Interviewer: The target is an acyl carrier protein from the Bacteroidota/Chlorobiota group: MEDKFIDALKEALEMEDQEINFDDNFRDYDTWDSLSRLSLIAVLDSEFDVQIEDAKFAKLITVRDLYNAVVPTE

The starting nanobody, numbered sequentially along its chain, is: QVQLQESGGGLVQAGGSLRLSCAASGSKISYSLVTWYRQAPGKQREWVATMESFGDTDYASSVEGRFTLSRDNAKNTVYLQMNSLKPEDTAVYYCNLDEGPHMYWGQGTQVTVSS

Predicted complex (target, then binder):
Amino acid sequence: MEDKFIDALKEALEMEDQEINFDDNFRDYDTWDSLSRLSLIAVLDSEFDVQIEDAKFAKLITVRDLYNAVVPTE
Amino acid sequence: QVQLQESGGGLVQAGGSLRLSCAASGSKISYSLVTWYRQAPGKQREWVATMESFGDTDYASSVEGRFTLSRDNAKNTVYLQMNSLKPEDTAVYYCNLDEGPHMYWGQGTQVTVSS
């Protein structure tokens, strides 16, 4: 599940050849912009059936925060 | 061209109050999600509070009851009223304006709370 999430994030942010660490602040990535954010939201919807409201998305800081919002613990 | 101007930071004693301002030009804050973040030296950036376009507000548990968001649509400005300030509130405070396809950041304003 972590691998599927990381692959989806890399695709959305165009980071397929780069390492993603769960403690990274995803808004600090070089490819992060308004377009890549929209791409990420679309990928999370299509691949994980998760819709994150803008207000909730604003609270997410790290890649780990984003993962926990997409794939909650049992 | 959208620009954000943050102001209102400074030095205050514990228990004191400050009001931060995030003034926008080139976009209307009433159409936008406005979020305050803060970052203390050596720490991860932290979500503080968010105002939605319809005026609904939400706060981090560490500041709820002490910080209050408001806005003045005529001045195109969001305010963060910070009361009962504590030394752990010391940080650079950043305003983020999110209008959907575009996001904008202020440069940050320093808040320092002495004991």
């Amino acid at each position: 599940m972590e691998d599927k999430f990381i692959d989806a994030l890399k695709e959305a942010l165009e980071m397929e050849d780069q390492e993603i660490n769960f403690d990274d602040n995803f808004r600090d990535y070089d490819t992060w912009d308004s377009l890549s954010r929209l791409s990420l939201i679309a990928v999370l919807d299509s691949e994980f059936d998760v819709q994150i409201e803008d207000a909730k998305f604003a609270k997410l800081i790290t890649v780990r925060d984003l993962y926990n919002a997409v794939v909650p613990t049992e | 061209q959208v620009q954000l101007q943050e102001s209102g930071g400074g030095l205050v004693q514990a228990g004191g109050s400050l009001r931060l301002s995030c003034a926008a030009s080139g976009s209307k804050i009433s159409y936008s999600l406005v979020t305050w973040y803060r970052q203390a030296p050596g720490k991860q950036r932290e979500w503080v509070a968010t105002m939605e376009s319809f005026g609904d507000t939400d706060y981090a548990s560490s500041v709820e009851g002490r910080f209050t968001l408001s806005r003045d649509n005529a001045k195109n400005t969001v305010y963060l009223q910070m009361n009962s300030l504590k030394p752990e509130d010391t940080a650079v405070y950043y305003c983020n304006l999110d209008e959907g396809p575009h996001m904008y950041w202020g440069q940050g304003t320093q808040v320092t709370v002495s004991s």

Designer: All structures and binding effects here are computed, not measured.

Interviewer: The first step puts serine in place of Gly100 in the binder's CDR3, whose backbone hydrogen-bonds to the target's Arg37. Would binding be unaffected?

Designer: Yes, predicted binding is essentially unchanged, so the starting design remains the current lead. Serine only grazes the target's Arg37 and Asp54, and losing the hydrogen bond appears to cost little.

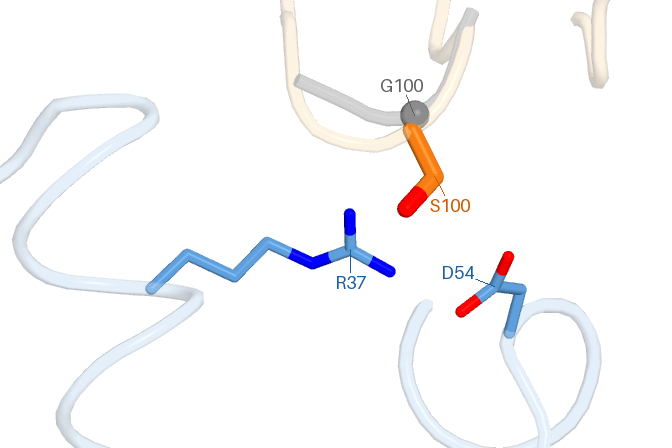
Serine in place of Gly100 near Arg37 and Asp54, with the old residue gray, the new one orange and target residues blue. In every panel, a dashed line is a polar contact in that particular model; the text goes by what most predictions agree on, which may be fewer bonds.

Interviewer: The binder's Leu33, in CDR1, rests against the target's Asp54 and Ala55, while its His102, in CDR3, brushes the target's Ser34. Is proline in place of Leu33, with serine in place of His102, expected to increase affinity?

Designer: No, a decrease is expected, and no reliable bound structure emerges. Proline may distort CDR1, but either substitution could be responsible.

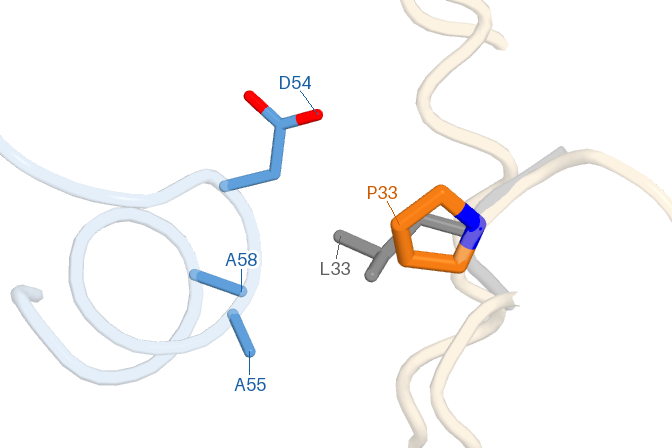
Proline in place of Leu33, with the target's Asp54, Ala55 and Ala58.

Interviewer: The binder's Thr35, in CDR1, lightly touches the target's Ala58. Up, down or flat with glutamate in place of Thr35, again alongside serine in place of His102?

Designer: Down, in the prediction, with the binding position uncertain. A charge beside alanine's methyl group could be unfavorable, though the serine may also contribute.

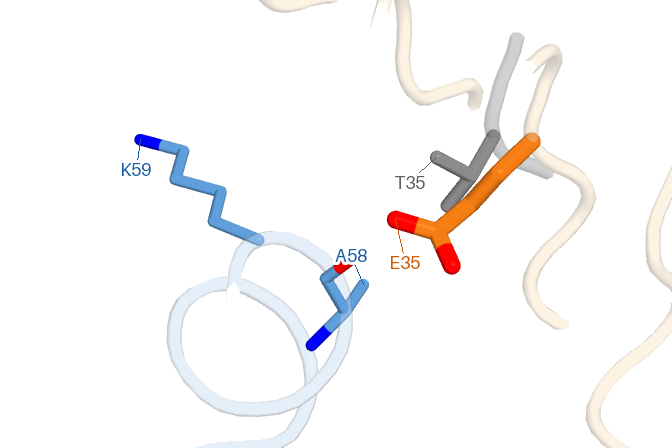
Glutamate in place of Thr35, with the target's Ala58 and Lys59.

Interviewer: Would tyrosine alone in place of Leu33, against the target's Asp54 and Ala55, leave binding unaffected?

Designer: No, predicted binding drops, and the complex becomes uncertain. The aromatic ring may be too bulky for the spot leucine occupies on that helix.

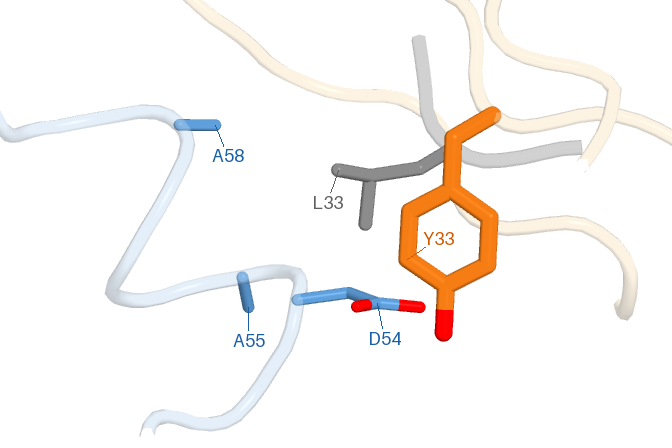
Tyrosine in place of Leu33, with the target's Asp54, Ala55 and Ala58.

Interviewer: The binder's Asp98, in CDR3, forms a salt bridge with the target's Arg37. Is tyrosine in place of Asp98, plus tryptophan in place of Thr35 near the target's Ala58, expected to increase affinity?

Designer: No, it is expected to fall. Without a dependable structure, I can't separate the effects, although two large rings together might crowd the interface.

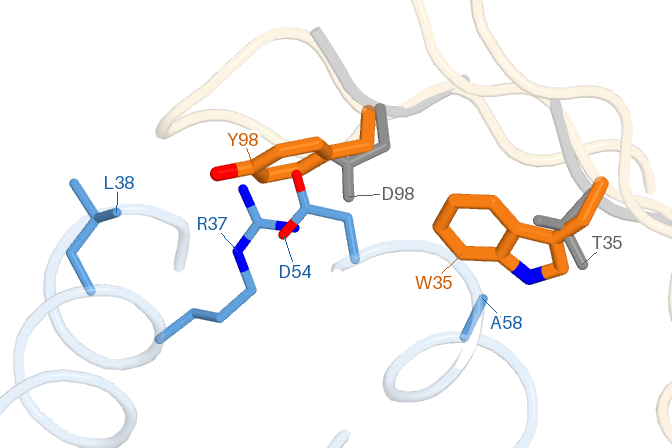
Tyrosine in place of Asp98 and tryptophan in place of Thr35, overlaid on the earlier pose with the target's Arg37, Leu38, Asp54 and Ala58.

Interviewer: Take glutamine in place of Thr35 and alanine in place of Gly100, which meet the target's Ala58 and Arg37 respectively. Up, down or flat?

Designer: Down, as modelled, with no convincing bound arrangement. Since position 100 tolerates serine, I suspect the longer glutamine, but that is an inference.

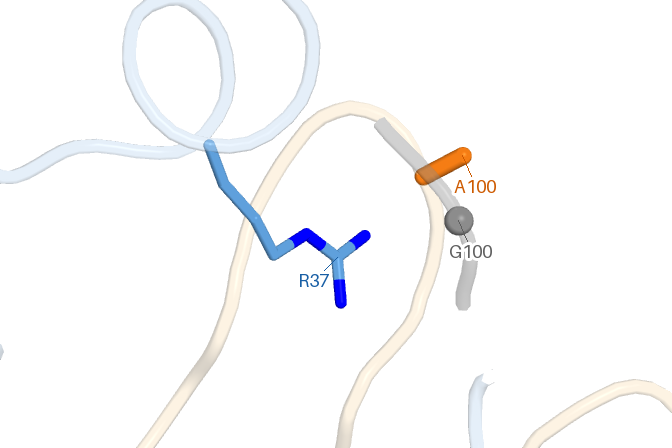
Alanine in place of Gly100, overlaid on the earlier pose beside the target's Arg37.

Interviewer: Would binding be unaffected by isoleucine in place of Leu33, at the target's Asp54 and Ala55, plus serine in place of Gly100, at its Arg37?

Designer: No, computed binding weakens, and the placement is unreliable. The serine is neutral alone, which points toward isoleucine and its branch close to the backbone.

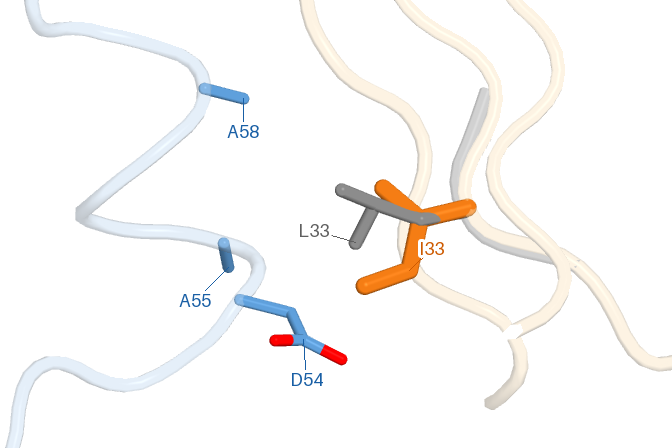
Isoleucine in place of Leu33, with the target's Asp54, Ala55 and Ala58.

Interviewer: Is affinity expected to rise with valine in place of Leu33 at that same patch, and glutamine in place of His102 by the target's Ser34?

Designer: No, a decrease is expected, again without a trustworthy complex. Valine may lack leucine's reach, though the glutamine clouds the comparison. The starting design is still the current lead.

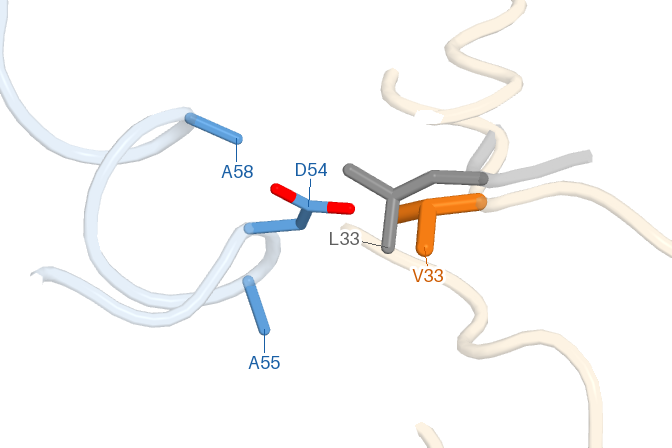
Valine in place of Leu33, with the target's Asp54, Ala55 and Ala58.

Interviewer: In the binder's CDR3, Glu99 has no lasting target contact, and Pro101 makes a backbone hydrogen bond to the target's Ser34. Up, down or flat with aspartate in place of Glu99 and isoleucine in place of Pro101?

Designer: Up, by prediction, and this becomes the current lead. Asp99 makes no steady contact, while Ile101 only skims the target's Ser34, Arg37 and Leu38. Those contacts don't explain the gain, and neither substitution can take sole credit.

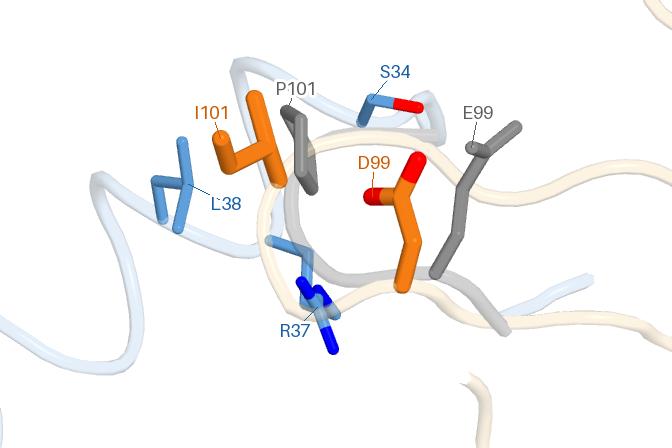
Isoleucine in place of Pro101 and aspartate in place of Glu99, with the target's Ser34, Arg37 and Leu38.

Interviewer: The binder's Glu52, in CDR2, lies against the target's Ala55. Would lysine in place of Glu52, with aspartate in place of Thr35 near the target's Ala58, leave binding unaffected?

Designer: No, predicted binding drops sharply, leaving no credible bound structure. Reversing one charge and adding another beside these alanines may disturb the fit.

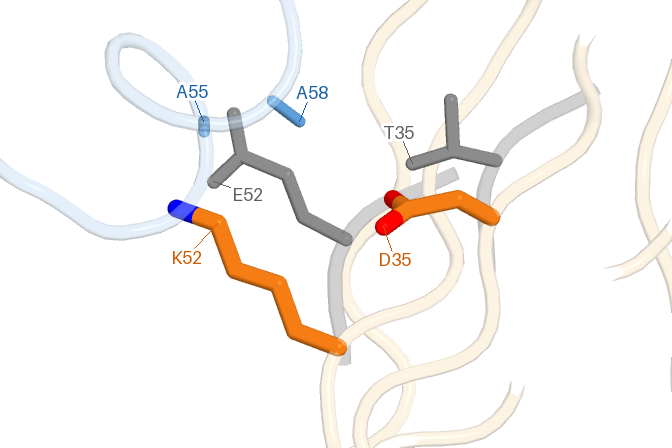
Lysine in place of Glu52 and aspartate in place of Thr35, with the target's Ala55 and Ala58.

Interviewer: Is tryptophan in place of Asp98, the salt-bridge partner of the target's Arg37, expected to increase affinity?

Designer: Yes, an increase is expected, making this the current lead. Trp98 packs against the target's Arg37, Leu38 and Asp54, and hydrogen-bonds to Asp54. The binder's Thr35 settles against Ala58, while its Met103 loses contact with Arg37. A broad ring with a hydrogen-bond donor apparently outweighs the salt bridge. The earlier decline with tyrosine here may therefore reflect the accompanying tryptophan at 35.

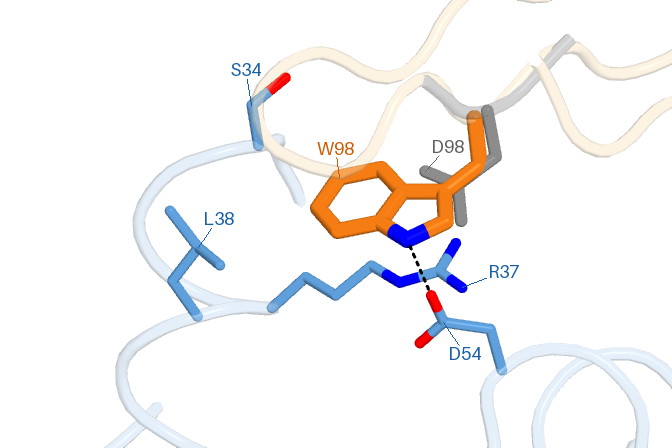
Tryptophan in place of Asp98, with the target's Ser34, Arg37, Leu38 and Asp54.

Interviewer: In the binder's CDR2, Thr50 grazes the target's Ala58 and Glu52 rests on its Ala55. Up, down or flat with arginine in place of Thr50 and leucine in place of Glu52?

Designer: Far down, in the prediction, with the complex unresolved. Arginine may be too large here. Both pairs that remove Glu52 fare badly, but neither isolates its role.

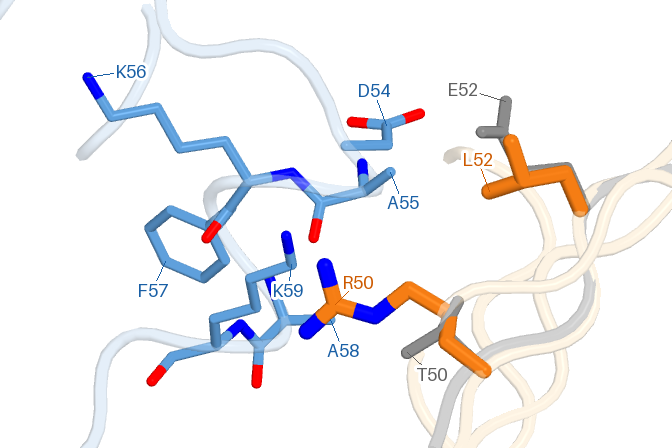
Arginine in place of Thr50 and leucine in place of Glu52, overlaid on the earlier pose with the target's Asp54 through Lys59.

Interviewer: The binder's Met103, in CDR3, contacts the target's Trp32 and Asp33, and its backbone hydrogen-bonds to the target's Ser34. Would leucine in place of Met103 leave binding unaffected?

Designer: No, modelled binding falls steeply, and no dependable pose remains. Leucine branches earlier than methionine, so this site may need a longer, more flexible chain.

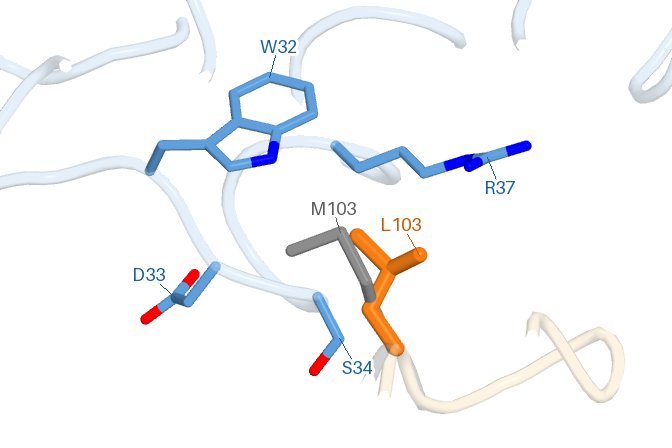
Leucine in place of Met103, with the target's Trp32, Asp33, Ser34 and Arg37.

Interviewer: Is glutamate in place of Met103 at that site, with glycine in place of His102 by the target's Ser34, expected to increase affinity?

Designer: Yes, an increase is expected, and both enter the current lead. Glu103 forms salt bridges with the target's Arg27 and Arg37, hydrogen-bonds to Trp32 and keeps the backbone bond to Ser34. Gly102 still just brushes Ser34. A flexible acid reaching both arginines is the likely reason, although glycine may help the loop adjust.

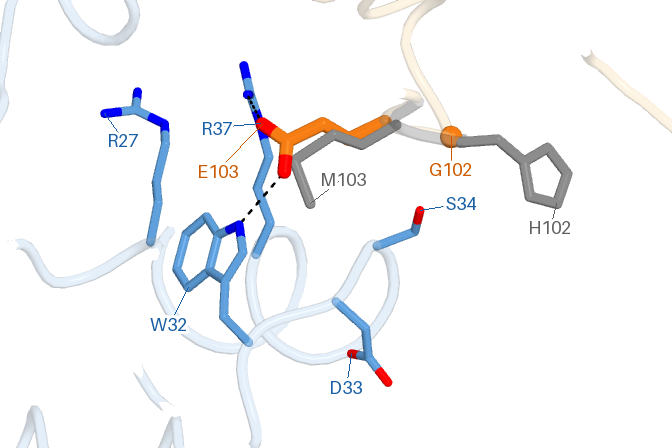
Glutamate in place of Met103 and glycine in place of His102, with the target's Arg27, Trp32, Asp33, Ser34 and Arg37.

Interviewer: The binder's Val34, in CDR1, has no consistent target contact. Up, down or flat with threonine in place of Val34?

Designer: Flat, as computed, so valine stays. Threonine is similarly shaped and makes no steady contact either, which probably explains it.

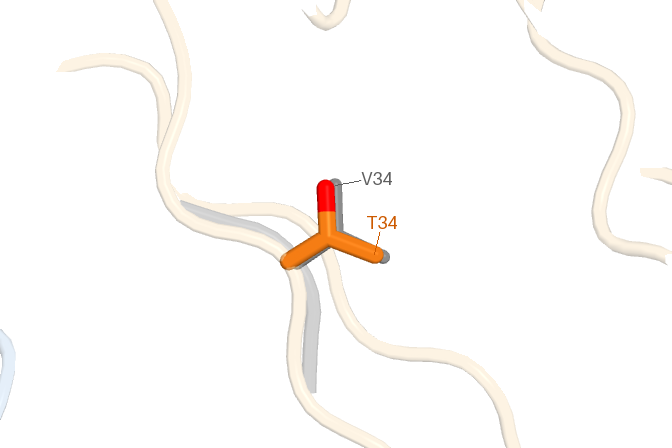
Threonine in place of Val34, with no target residue close enough to show.

Interviewer: The binder's Tyr31, also in CDR1, likewise lacks a stable contact. Would glutamate in place of Tyr31 leave binding unaffected?

Designer: No, predicted binding rises, and this becomes the current lead. Glu31 makes no steady target contact either, so the contacts offer no explanation.

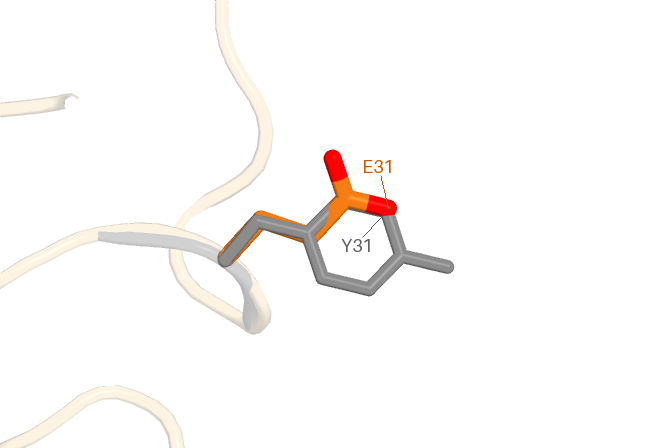
Glutamate in place of Tyr31, with no target residue close enough to show.

Interviewer: Is isoleucine alone in place of Leu33, against the target's Asp54 and Ala55, expected to increase affinity?

Designer: No, a decrease is expected, so leucine stays. Isoleucine touches the same residues, and the binder's Thr35 presses against the target's Ala58. The contacts don't account for the decline, but the other replacements also suggest that leucine's shape matters.

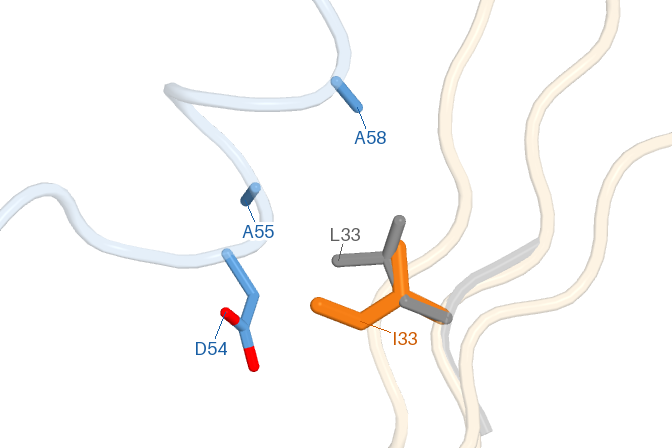
Isoleucine in place of Leu33, with the target's Asp54, Ala55 and Ala58.

Interviewer: Which design is best overall?

Designer: The one carrying Glu31, Trp98, Asp99, Ile101, Gly102 and Glu103, predicted to bind far better than the start, with a confidently modelled interface: QVQLQESGGGLVQAGGSLRLSCAASGSKISESLVTWYRQAPGKQREWVATMESFGDTDYASSVEGRFTLSRDNAKNTVYLQMNSLKPEDTAVYYCNLWDGIGEYWGQGTQVTVSS

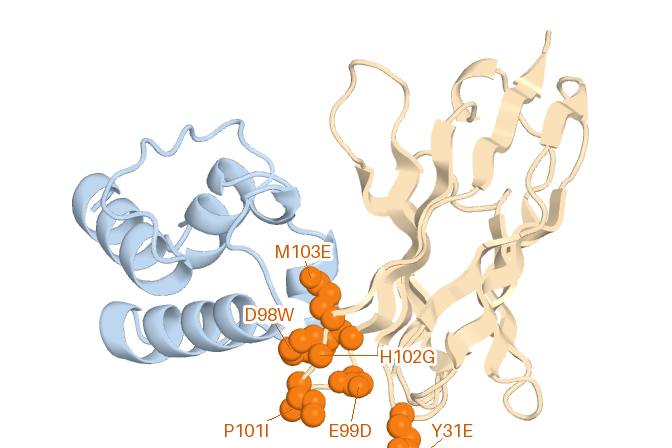
The final complex, with the target pale blue, the binder pale orange and the changed side chains as orange spheres.

Interviewer: What does this target want from a binder?

Designer: In CDR3, the predictions favor tryptophan at 98, covering the target's Arg37, Leu38 and Asp54, and glutamate at 103, alongside Gly102, bridging the target's Arg27 and Arg37. They favor keeping the binder's Leu33 and Glu52 against the target's Ala55, and its Asp58 paired with the target's Lys59.

The unchanged framework carries much of the rest. The binder's Tyr37 meets the target's Ala58 and Ile61, and its Gln44 meets Asp23, Ile61 and Thr62. Its Arg45 pairs with the target's Asp28, while its Trp47 and Trp105 lie against Lys59 and Arg27 respectively.

The predictions discourage replacing Leu33 or putting leucine at 103. Larger or charged residues at 35, arginine at 50 and the loss of Glu52 also look unfavorable, though that evidence comes only from paired substitutions.